Client: My target is a DUF4864 domain-containing protein from Mesorhizobium. Its sequence is: MRSLLAAIGFSLASTALAQAGDAEVKAAQNTIEMQMDAFRAGDGVRAYSYAAPTIQNIFRTPDLFMSMVTNGYPPIRNPQQYSFGAVEEAANGTIAQRVMVTGPDGKEYEALYQLQRQPDGMFRIIGVSLKAANTIGA

My starting design is a 65-residue minibinder: MLLGFYKFMVKVFDQLAKENPEKKEKILEAKKIFIKEAKKQLEAGEDDPFGLMQLLIVLFKKIRQ

This is the structural model for those sequences.
């Protein structure tokens, strides 16, 4: 068990051998792109629609969701630019997509998006992690 | 970024407890569990925000029961 929850059913490396199909990767990337476009437009309702229901059950309104992004993920909220990096698919169909992001401060960050296909066929975001890349001191 | 997410979630738990006094005890217990795990990750240099999000999913289910 990698956390208190024990019931979090992610497989680290053991299911990474299953490579996502090109169409699945493109669909997941499109969700990320559409959410980024919504952030740029200040469209919190649209940005919220790309979060998976499990996220929406925590952040029950678009405004609360946007506040979480602004306070917890500033480089994602207002990127100067971004590009897609490595991508993997877990055995349960979760797609993990790395995104290199230039924040509003000009610093580089690496985001890891995790997405799952929803019953309606669209990928939605179930989590994002963000860490600084080595850009300034380097 | 984990620190920013952690600070934001502490505010969320506090506001939720204020708005839902009948569930205050459950909410504060969930907050305590989240803080313990988040601090553990910060101290260990771990970066597992997906695991923290999954923890939150479980905790919020418990609050709503």
């Amino acid at each position: 068990m990698r956390s208190l929850l024990a019931a979090i059913g992610f497989s680290l490396a053991s299911t990474a051998l299953a490579q996502a199909g090109d169409a699945e990767v493109k669909a997941a990337q499109n969700t990320i792109e559409m959410q980024m476009d919504a952030f740029r437009a200040g469209d919190g309702v649209r940005a919220y629609s790309y979060a998976a229901p499990t996220i929406q059950n925590i952040f029950r309104t678009p405004d609360l969701f946007m506040s979480m992004v602004t306070n917890g993920y500033p480089p994602i909220r207002n990127p100067q630019q971004y590009s897609f990096g490595a991508v993997e698919e877990a055995a349960n169909g979760t797609i993990a997509q790395r995104v290199m992001v230039t924040g509003p401060d000009g610093k580089e960050y690496e985001a890891l998006y995790q997405l799952q296909r929803q019953p309606d066929g669209m990928f939605r975001i179930i989590g994002v992690s963000l860490k600084a890349a080595n850009t300034i001191g380097a | 970024m984990l620190l920013g997410f952690y600070k934001f979630m502490v505010k969320v738990f506090d506001q939720l407890a204020k708005e839902n006094p009948e569930k205050k005890e459950k909410i504060l217990e969930a907050k305590k569990i989240f803080i313990k795990e988040a601090k553990k990750q910060l101290e260990a240099g771990e970066d597992d925000p997906f695991g923290l999000m999954q923890l939150l999913i479980v905790l919020f289910k418990k609050i709503r029961q």

Where does it sit on the target?

Consultant: It covers a site where helices, a loop and strands meet. The binder's first helix lies against target Phe59, Ser67, Met68, Asn71 and Tyr73, its third helix against target Thr54, Ile55, Asn57 and Ile58, and its N-terminus against target Tyr109 and Leu130. All structures and effects here are computed predictions, unconfirmed by experiment.

Client: What does p.Leu55Val do? Binder Leu55, in the third helix, has no steady contact with the target.

Consultant: The predicted effect is neutral, so the starting design remains the running best. Valine makes no lasting contact either. Binder Met1 picks up target Pro74 and binder Phe50 picks up target Gly127, while binder Phe5 leaves target Tyr73.

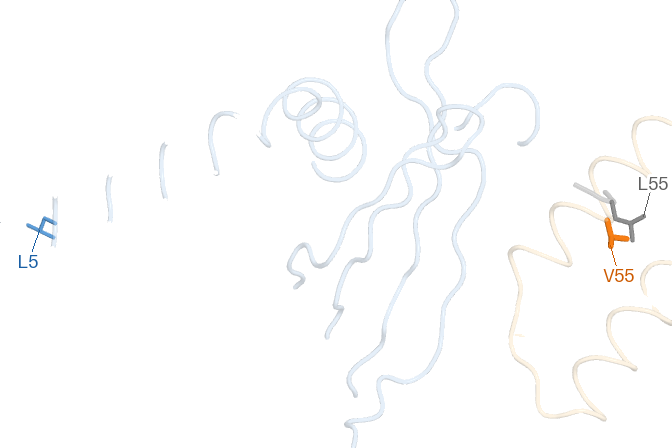
The p.Leu55Val mutation, with the old side chain in gray, the new one in orange and target Leu5 in blue. Throughout, dashed lines are the polar contacts of just the one model drawn; the text follows the consensus of the predictions, so the two can differ.

Client: Its neighbor Gln54 also lacks a regular partner on the target. What about p.Gln54Asn?

Consultant: The prediction is essentially unchanged, and the mutation is not kept. The shorter amide likewise stays out of the interface.

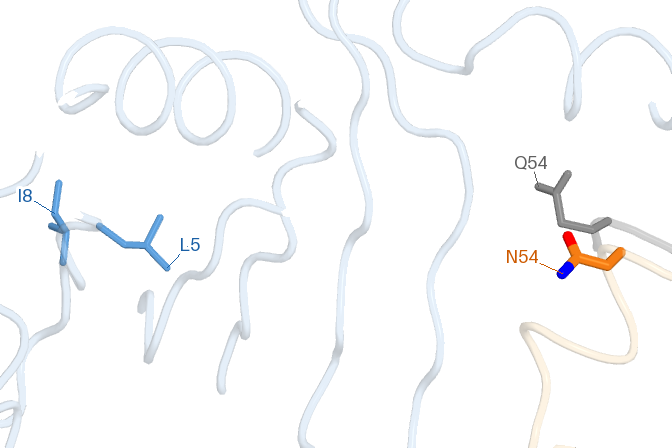
The p.Gln54Asn mutation with target Leu5 and Ile8.

Client: In the first helix, binder Phe8 rests against target Ser67, Met68 and Asn71. How does p.Phe8Tyr fare?

Consultant: It is computed to be unfavorable, and the candidate cannot be placed on the target with confidence. Tyrosine adds only a hydroxyl, so this patch may suit a wholly nonpolar ring.

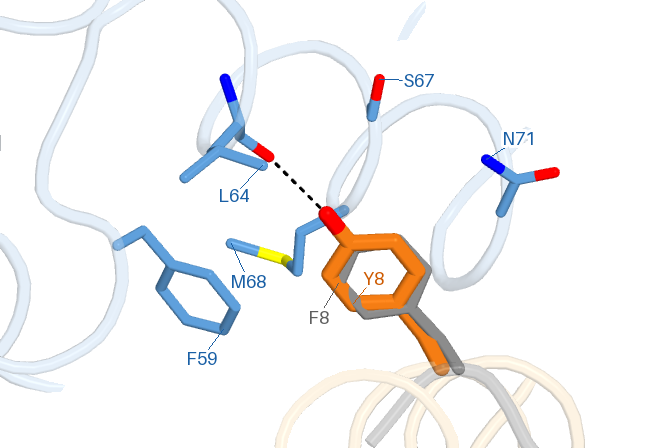
The p.Phe8Tyr mutation with target Phe59, Leu64, Ser67, Met68 and Asn71.

Client: And p.Glu37Phe, in the binder's second helix, where the glutamate has no stable target contact?

Consultant: The computed effect is neutral, and the running best stands. The ring finds no partner, so the added hydrophobic surface apparently contributes nothing.

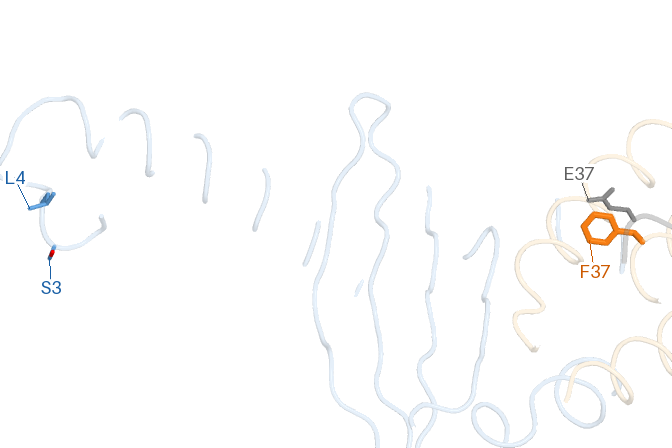
The p.Glu37Phe mutation with target Ser3 and Leu4.

Client: What if p.Phe8Asn replaces the ring lying on target Ser67, Met68 and Asn71?

Consultant: The predicted effect is negative, with no reliable binding arrangement. A small polar amide probably cannot reproduce the ring's broad packing against the methionine.

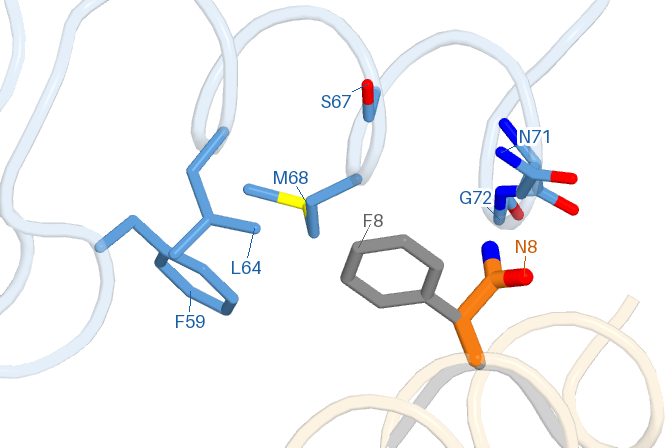
The p.Phe8Asn mutation laid onto the earlier pose, with target residues including Ser67, Met68 and Asn71.

Client: One candidate pairs p.Phe5Leu with p.Phe8Trp in the first helix. Binder Phe5 touches target Tyr73, and Phe8 covers the patch around target Met68. What happens?

Consultant: Together they are computed to be unfavorable, and the placement is uncertain. Both residues remain hydrophobic, which suggests that shape matters too, but neither can be blamed separately.

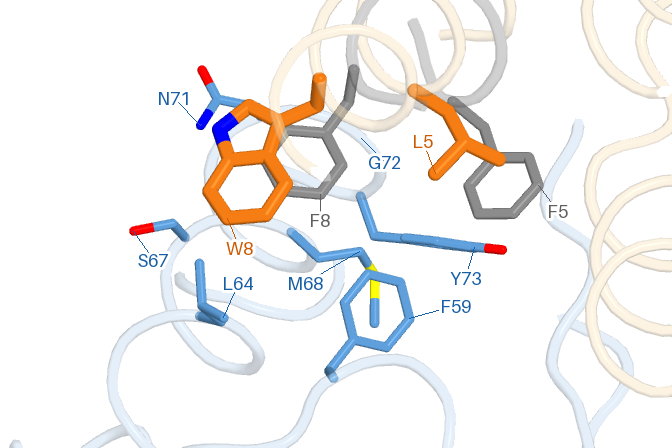
The p.Phe5Leu and p.Phe8Trp mutations with target residues including Phe59, Met68 and Tyr73.

Client: What does p.Leu55Phe do, given that the leucine has no steady hold on the target?

Consultant: Its predicted effect is negative, and no dependable pose emerges. Target contacts do not explain this. Since valine is tolerated, the bulkier ring may disturb the binder's own helix packing.

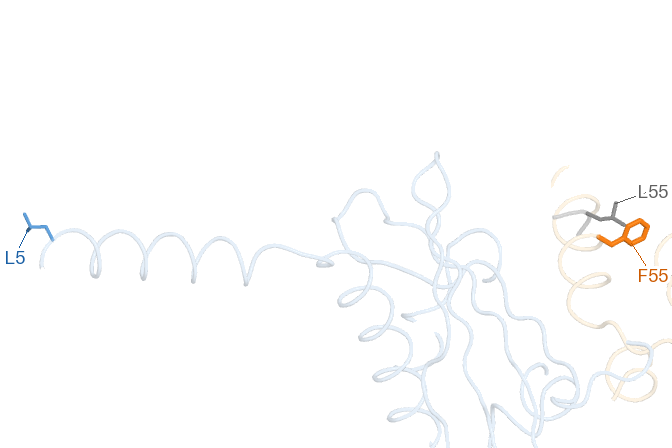
The p.Leu55Phe mutation with target Leu5.

Client: How about p.Met1Glu with p.Phe8Tyr? Binder Met1, in the terminal loop, lies on target Tyr109 and Leu130, and Phe8 on target Ser67, Met68 and Asn71.

Consultant: The pair is computed to be unfavorable, without a trustworthy pose. A charge may be unwelcome on that hydrophobic strand surface, but p.Phe8Tyr is unfavorable alone, so the glutamate's part is unknown.

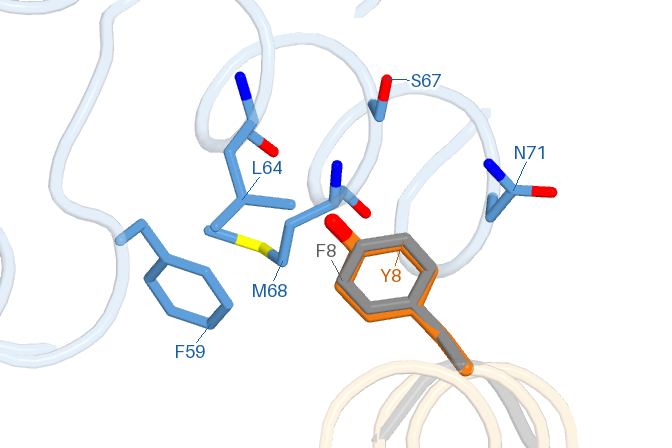
The p.Phe8Tyr mutation laid onto the earlier pose, with target residues including Ser67, Met68 and Asn71.

Client: In the third helix, binder Phe60 leans on target Ile58. What follows from p.Phe60Ala?

Consultant: The predicted effect is negative, and the binder's position becomes unclear. Alanine's methyl group is presumably too short to maintain that hydrophobic contact.

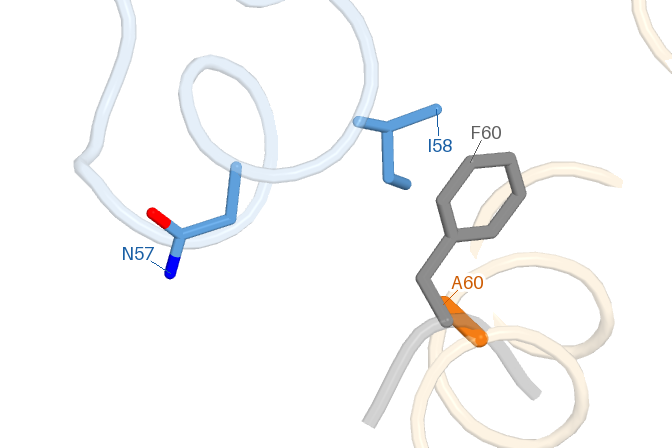
The p.Phe60Ala mutation with target Asn57 and Ile58.

Client: One turn away, binder Ile57 touches target Thr54. What about p.Ile57Leu?

Consultant: This is computed to be favorable, and the candidate becomes the running best. Leu57 settles against target Asn57 and Ile58, and the pose shifts. Binder Met1 gains a backbone-to-backbone hydrogen bond with target Leu130, binder Phe5 reaches target Phe59, and binder Asp47 hydrogen-bonds to target Ser129. Moving the side chain's branch point outward may let the whole binder seat differently.

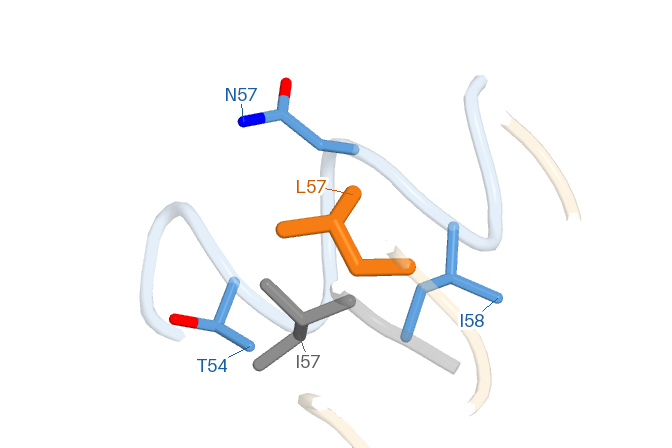
The p.Ile57Leu mutation with target Thr54, Asn57 and Ile58.

Client: With Leu57 carried forward, binder Phe5 sits among target Phe59, Met68 and Tyr73. How does p.Phe5Tyr compare?

Consultant: The predicted effect is strongly negative, with no convincing pose. A likely cost is burying a hydroxyl among largely nonpolar side chains.

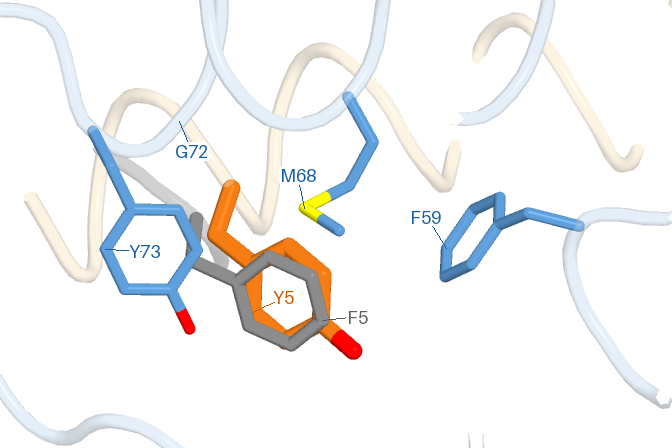
The p.Phe5Tyr mutation with target Phe59, Met68, Gly72 and Tyr73.

Client: And p.Phe5Asn, against those same target residues?

Consultant: It too is computed to be strongly unfavorable, and the complex is poorly defined. Asparagine removes the ring and adds polarity, which again suggests a preference for a nonpolar aromatic.

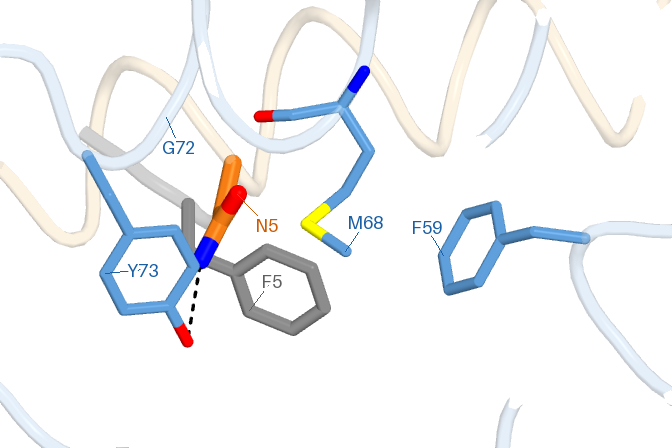
The p.Phe5Asn mutation with target Phe59, Met68, Gly72 and Tyr73.

Client: Next door, binder Tyr6 makes no consistent target contact. What does p.Tyr6Lys do?

Consultant: The predicted effect is negative. Lysine has no partner either, yet the hydrogen bonds from binder Met1 to target Leu130 and from binder Asp47 to target Ser129 disappear, and binder Pro49 leaves target Gln114. The influence seems indirect, perhaps through how tyrosine supports the binder's fold.

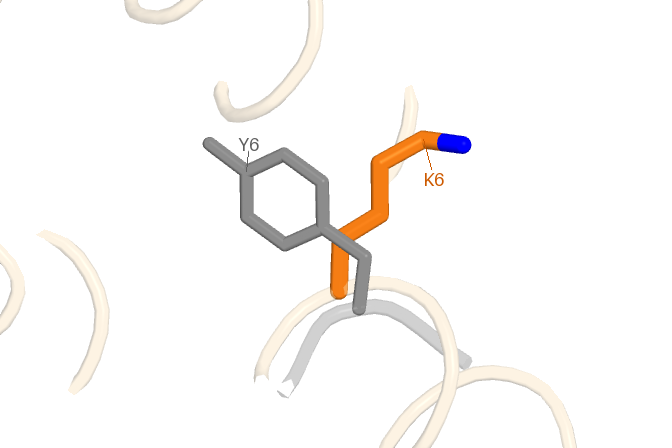
The p.Tyr6Lys mutation, with the old binder laid onto the new pose and no target residue close enough to draw.

Client: What about p.Asp48Gly, in the loop before the third helix? The aspartate has no persistent target contact.

Consultant: It is computed to be neutral and is not kept. Glycine also stays clear, though the pose shifts. Binder Phe5 trades target Phe59 and Tyr73 for Gly72 and a backbone hydrogen bond with Asn71. Binder Phe8 gains target Leu64, while binder Met1 loses its hydrogen bond to target Leu130. These changes may roughly cancel.

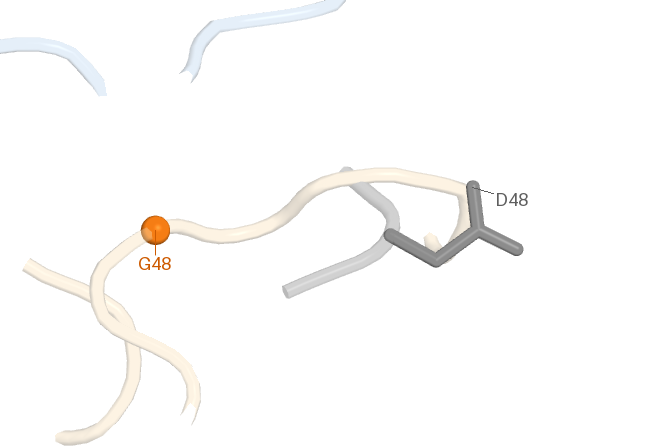
The p.Asp48Gly mutation, with the old binder laid onto the new pose and no target residue near enough to show.

Client: In that loop, binder Asp47 touches target Leu112, hydrogen-bonds to Ser129 and forms a salt bridge with Lys131. How does p.Asp47His fare?

Consultant: It is computed to be unfavorable, and no reliable placement results. Histidine lacks the negative charge that complements target Lys131, which plausibly accounts for the loss.

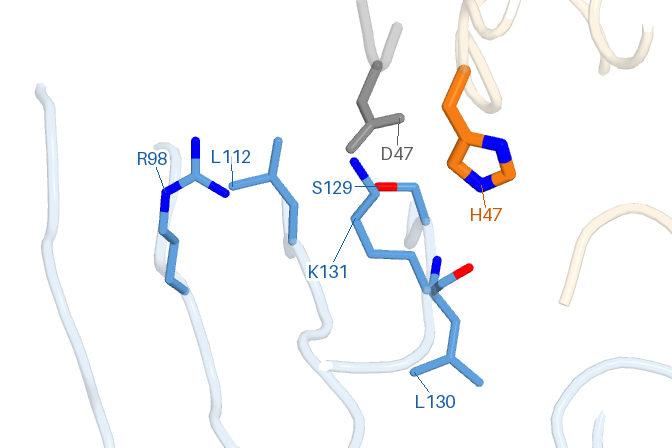
The p.Asp47His mutation with target Arg98, Leu112, Ser129, Leu130 and Lys131.

Client: Suppose p.Phe5His comes with p.Phe8Leu. Both original rings touch target Phe59 and Met68, with Phe5 also on target Tyr73 and Phe8 on target Ser67 and Asn71.

Consultant: The predicted effect is strongly negative, leaving the pose in doubt. A more polar ring and a smaller side chain probably weaken the shared hydrophobic cluster, though their contributions cannot be separated.

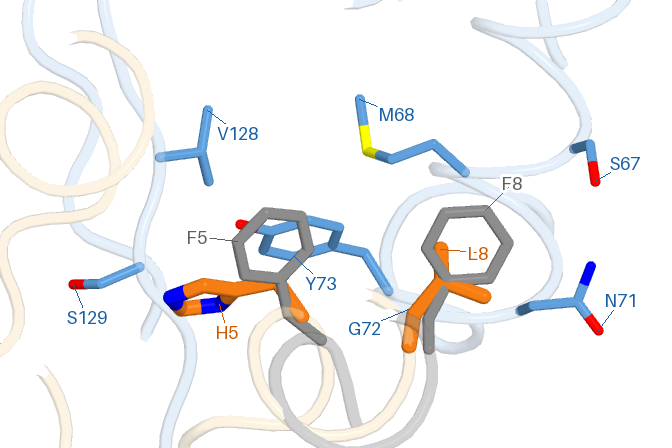
The p.Phe5His and p.Phe8Leu mutations laid onto the earlier pose, with target residues including Ser67, Met68, Asn71 and Tyr73.

Client: Binder Pro49 begins the third helix, against target Gln114, Gly127, Val128 and Ser129. What does p.Pro49Tyr do?

Consultant: The predicted effect is positive, making this the running best. Tyr49 lies against target Tyr73, Ser129 and Leu130 and hydrogen-bonds to the backbone of target Gly72. Its length and polar tip seem to let it bridge the strand and helical parts of the site. Binder Phe50 gains target Gln114 and binder Met53 gains target Phe59, although binder Met1 loses its hydrogen bond to target Leu130 and binder Phe5 leaves target Phe59 and Tyr73.

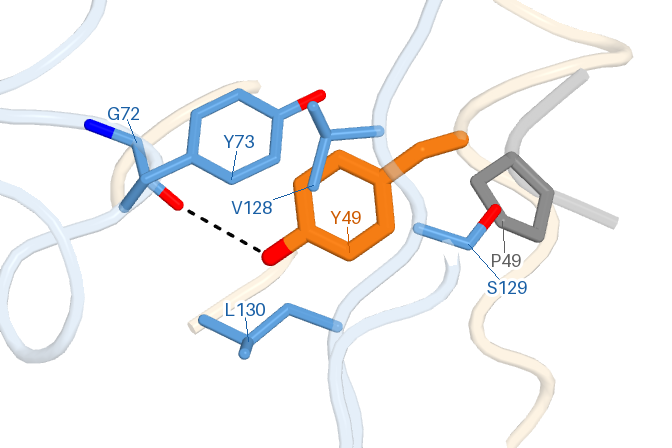
The p.Pro49Tyr mutation, with the old binder laid onto the new pose beside target Gly72, Tyr73, Val128, Ser129 and Leu130.

Client: With Tyr49 retained, what about p.Phe50His plus p.Leu57Lys in the third helix? Phe50 covers target Leu112, Gln114 and Gly127 through Ser129, while Leu57 now touches target Thr54 and Ile58.

Consultant: The pair is computed to be strongly favorable and becomes the running best. His50 hydrogen-bonds to target Gln114 and, through its own backbone, to target Ser129. Lys57 keeps contact with target Thr54 and hydrogen-bonds to the backbone of target Ile126. Binder Phe5 regains target Tyr73, binder Met53 moves from target Ile58 and Phe59 to Ile55, and binder Leu56 leaves target Ile58. The new side chains may satisfy polar groups that hydrophobic ones could only cover, but neither mutation can take the credit alone.

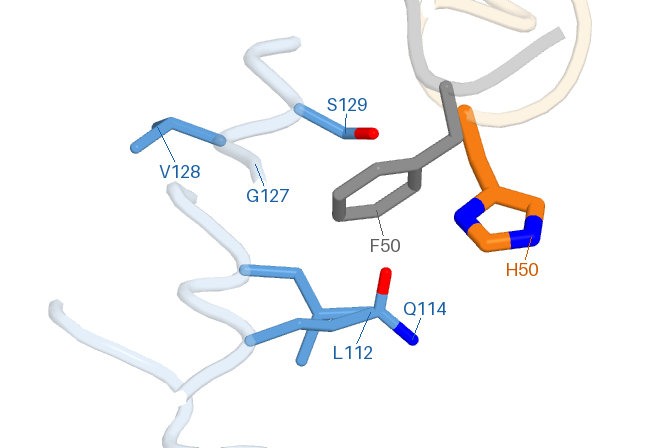
The p.Phe50His mutation with target Leu112, Gln114, Gly127, Val128 and Ser129.

Client: Which design is best overall?

Consultant: That candidate, which differs from the start by p.Pro49Tyr, p.Phe50His and p.Ile57Lys. Their combined predicted effect is strongly positive, and the interface is modelled with confidence. Its sequence is: MLLGFYKFMVKVFDQLAKENPEKKEKILEAKKIFIKEAKKQLEAGEDDYHGLMQLLKVLFKKIRQ

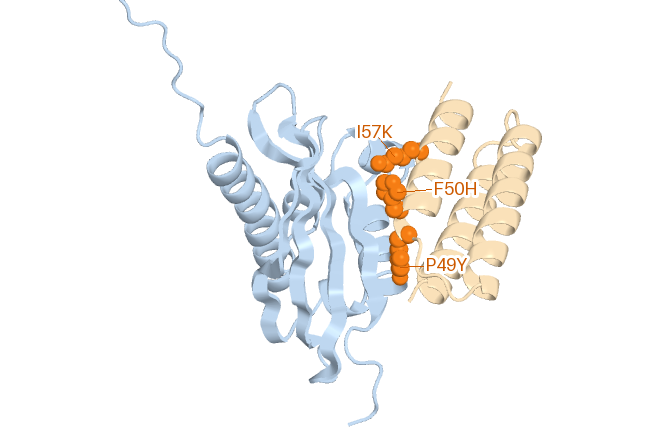
The whole final complex, with the target in pale blue, the binder in pale orange and side chains that differ from the start as orange spheres.

Client: So what does this target want from a binder?

Consultant: The predictions favor hydrophobic packing on the helical side of the site and hydrogen bonds along the strands. That means phenylalanine at binder positions 5 and 8, around target Met68, and at 60, against target Ile58. Binder methionines 1, 9 and 53 add packing, though no candidate isolates their roles.

Toward the strands, they favor tyrosine at binder position 49, reaching across to the backbone of target Gly72, and aspartate at 47, near target Lys131. Histidine at 50 and lysine at 57 are favored as a pair, bonding to target Gln114, Ser129 and Ile126.

They disfavor added polarity at binder positions 5 and 8, even a single hydroxyl, as well as alanine at 60 and histidine at 47. Positions outside the interface also need care: none of the mutations there brings a predicted gain, and phenylalanine at 55 and lysine at 6 are both computed to be unfavorable.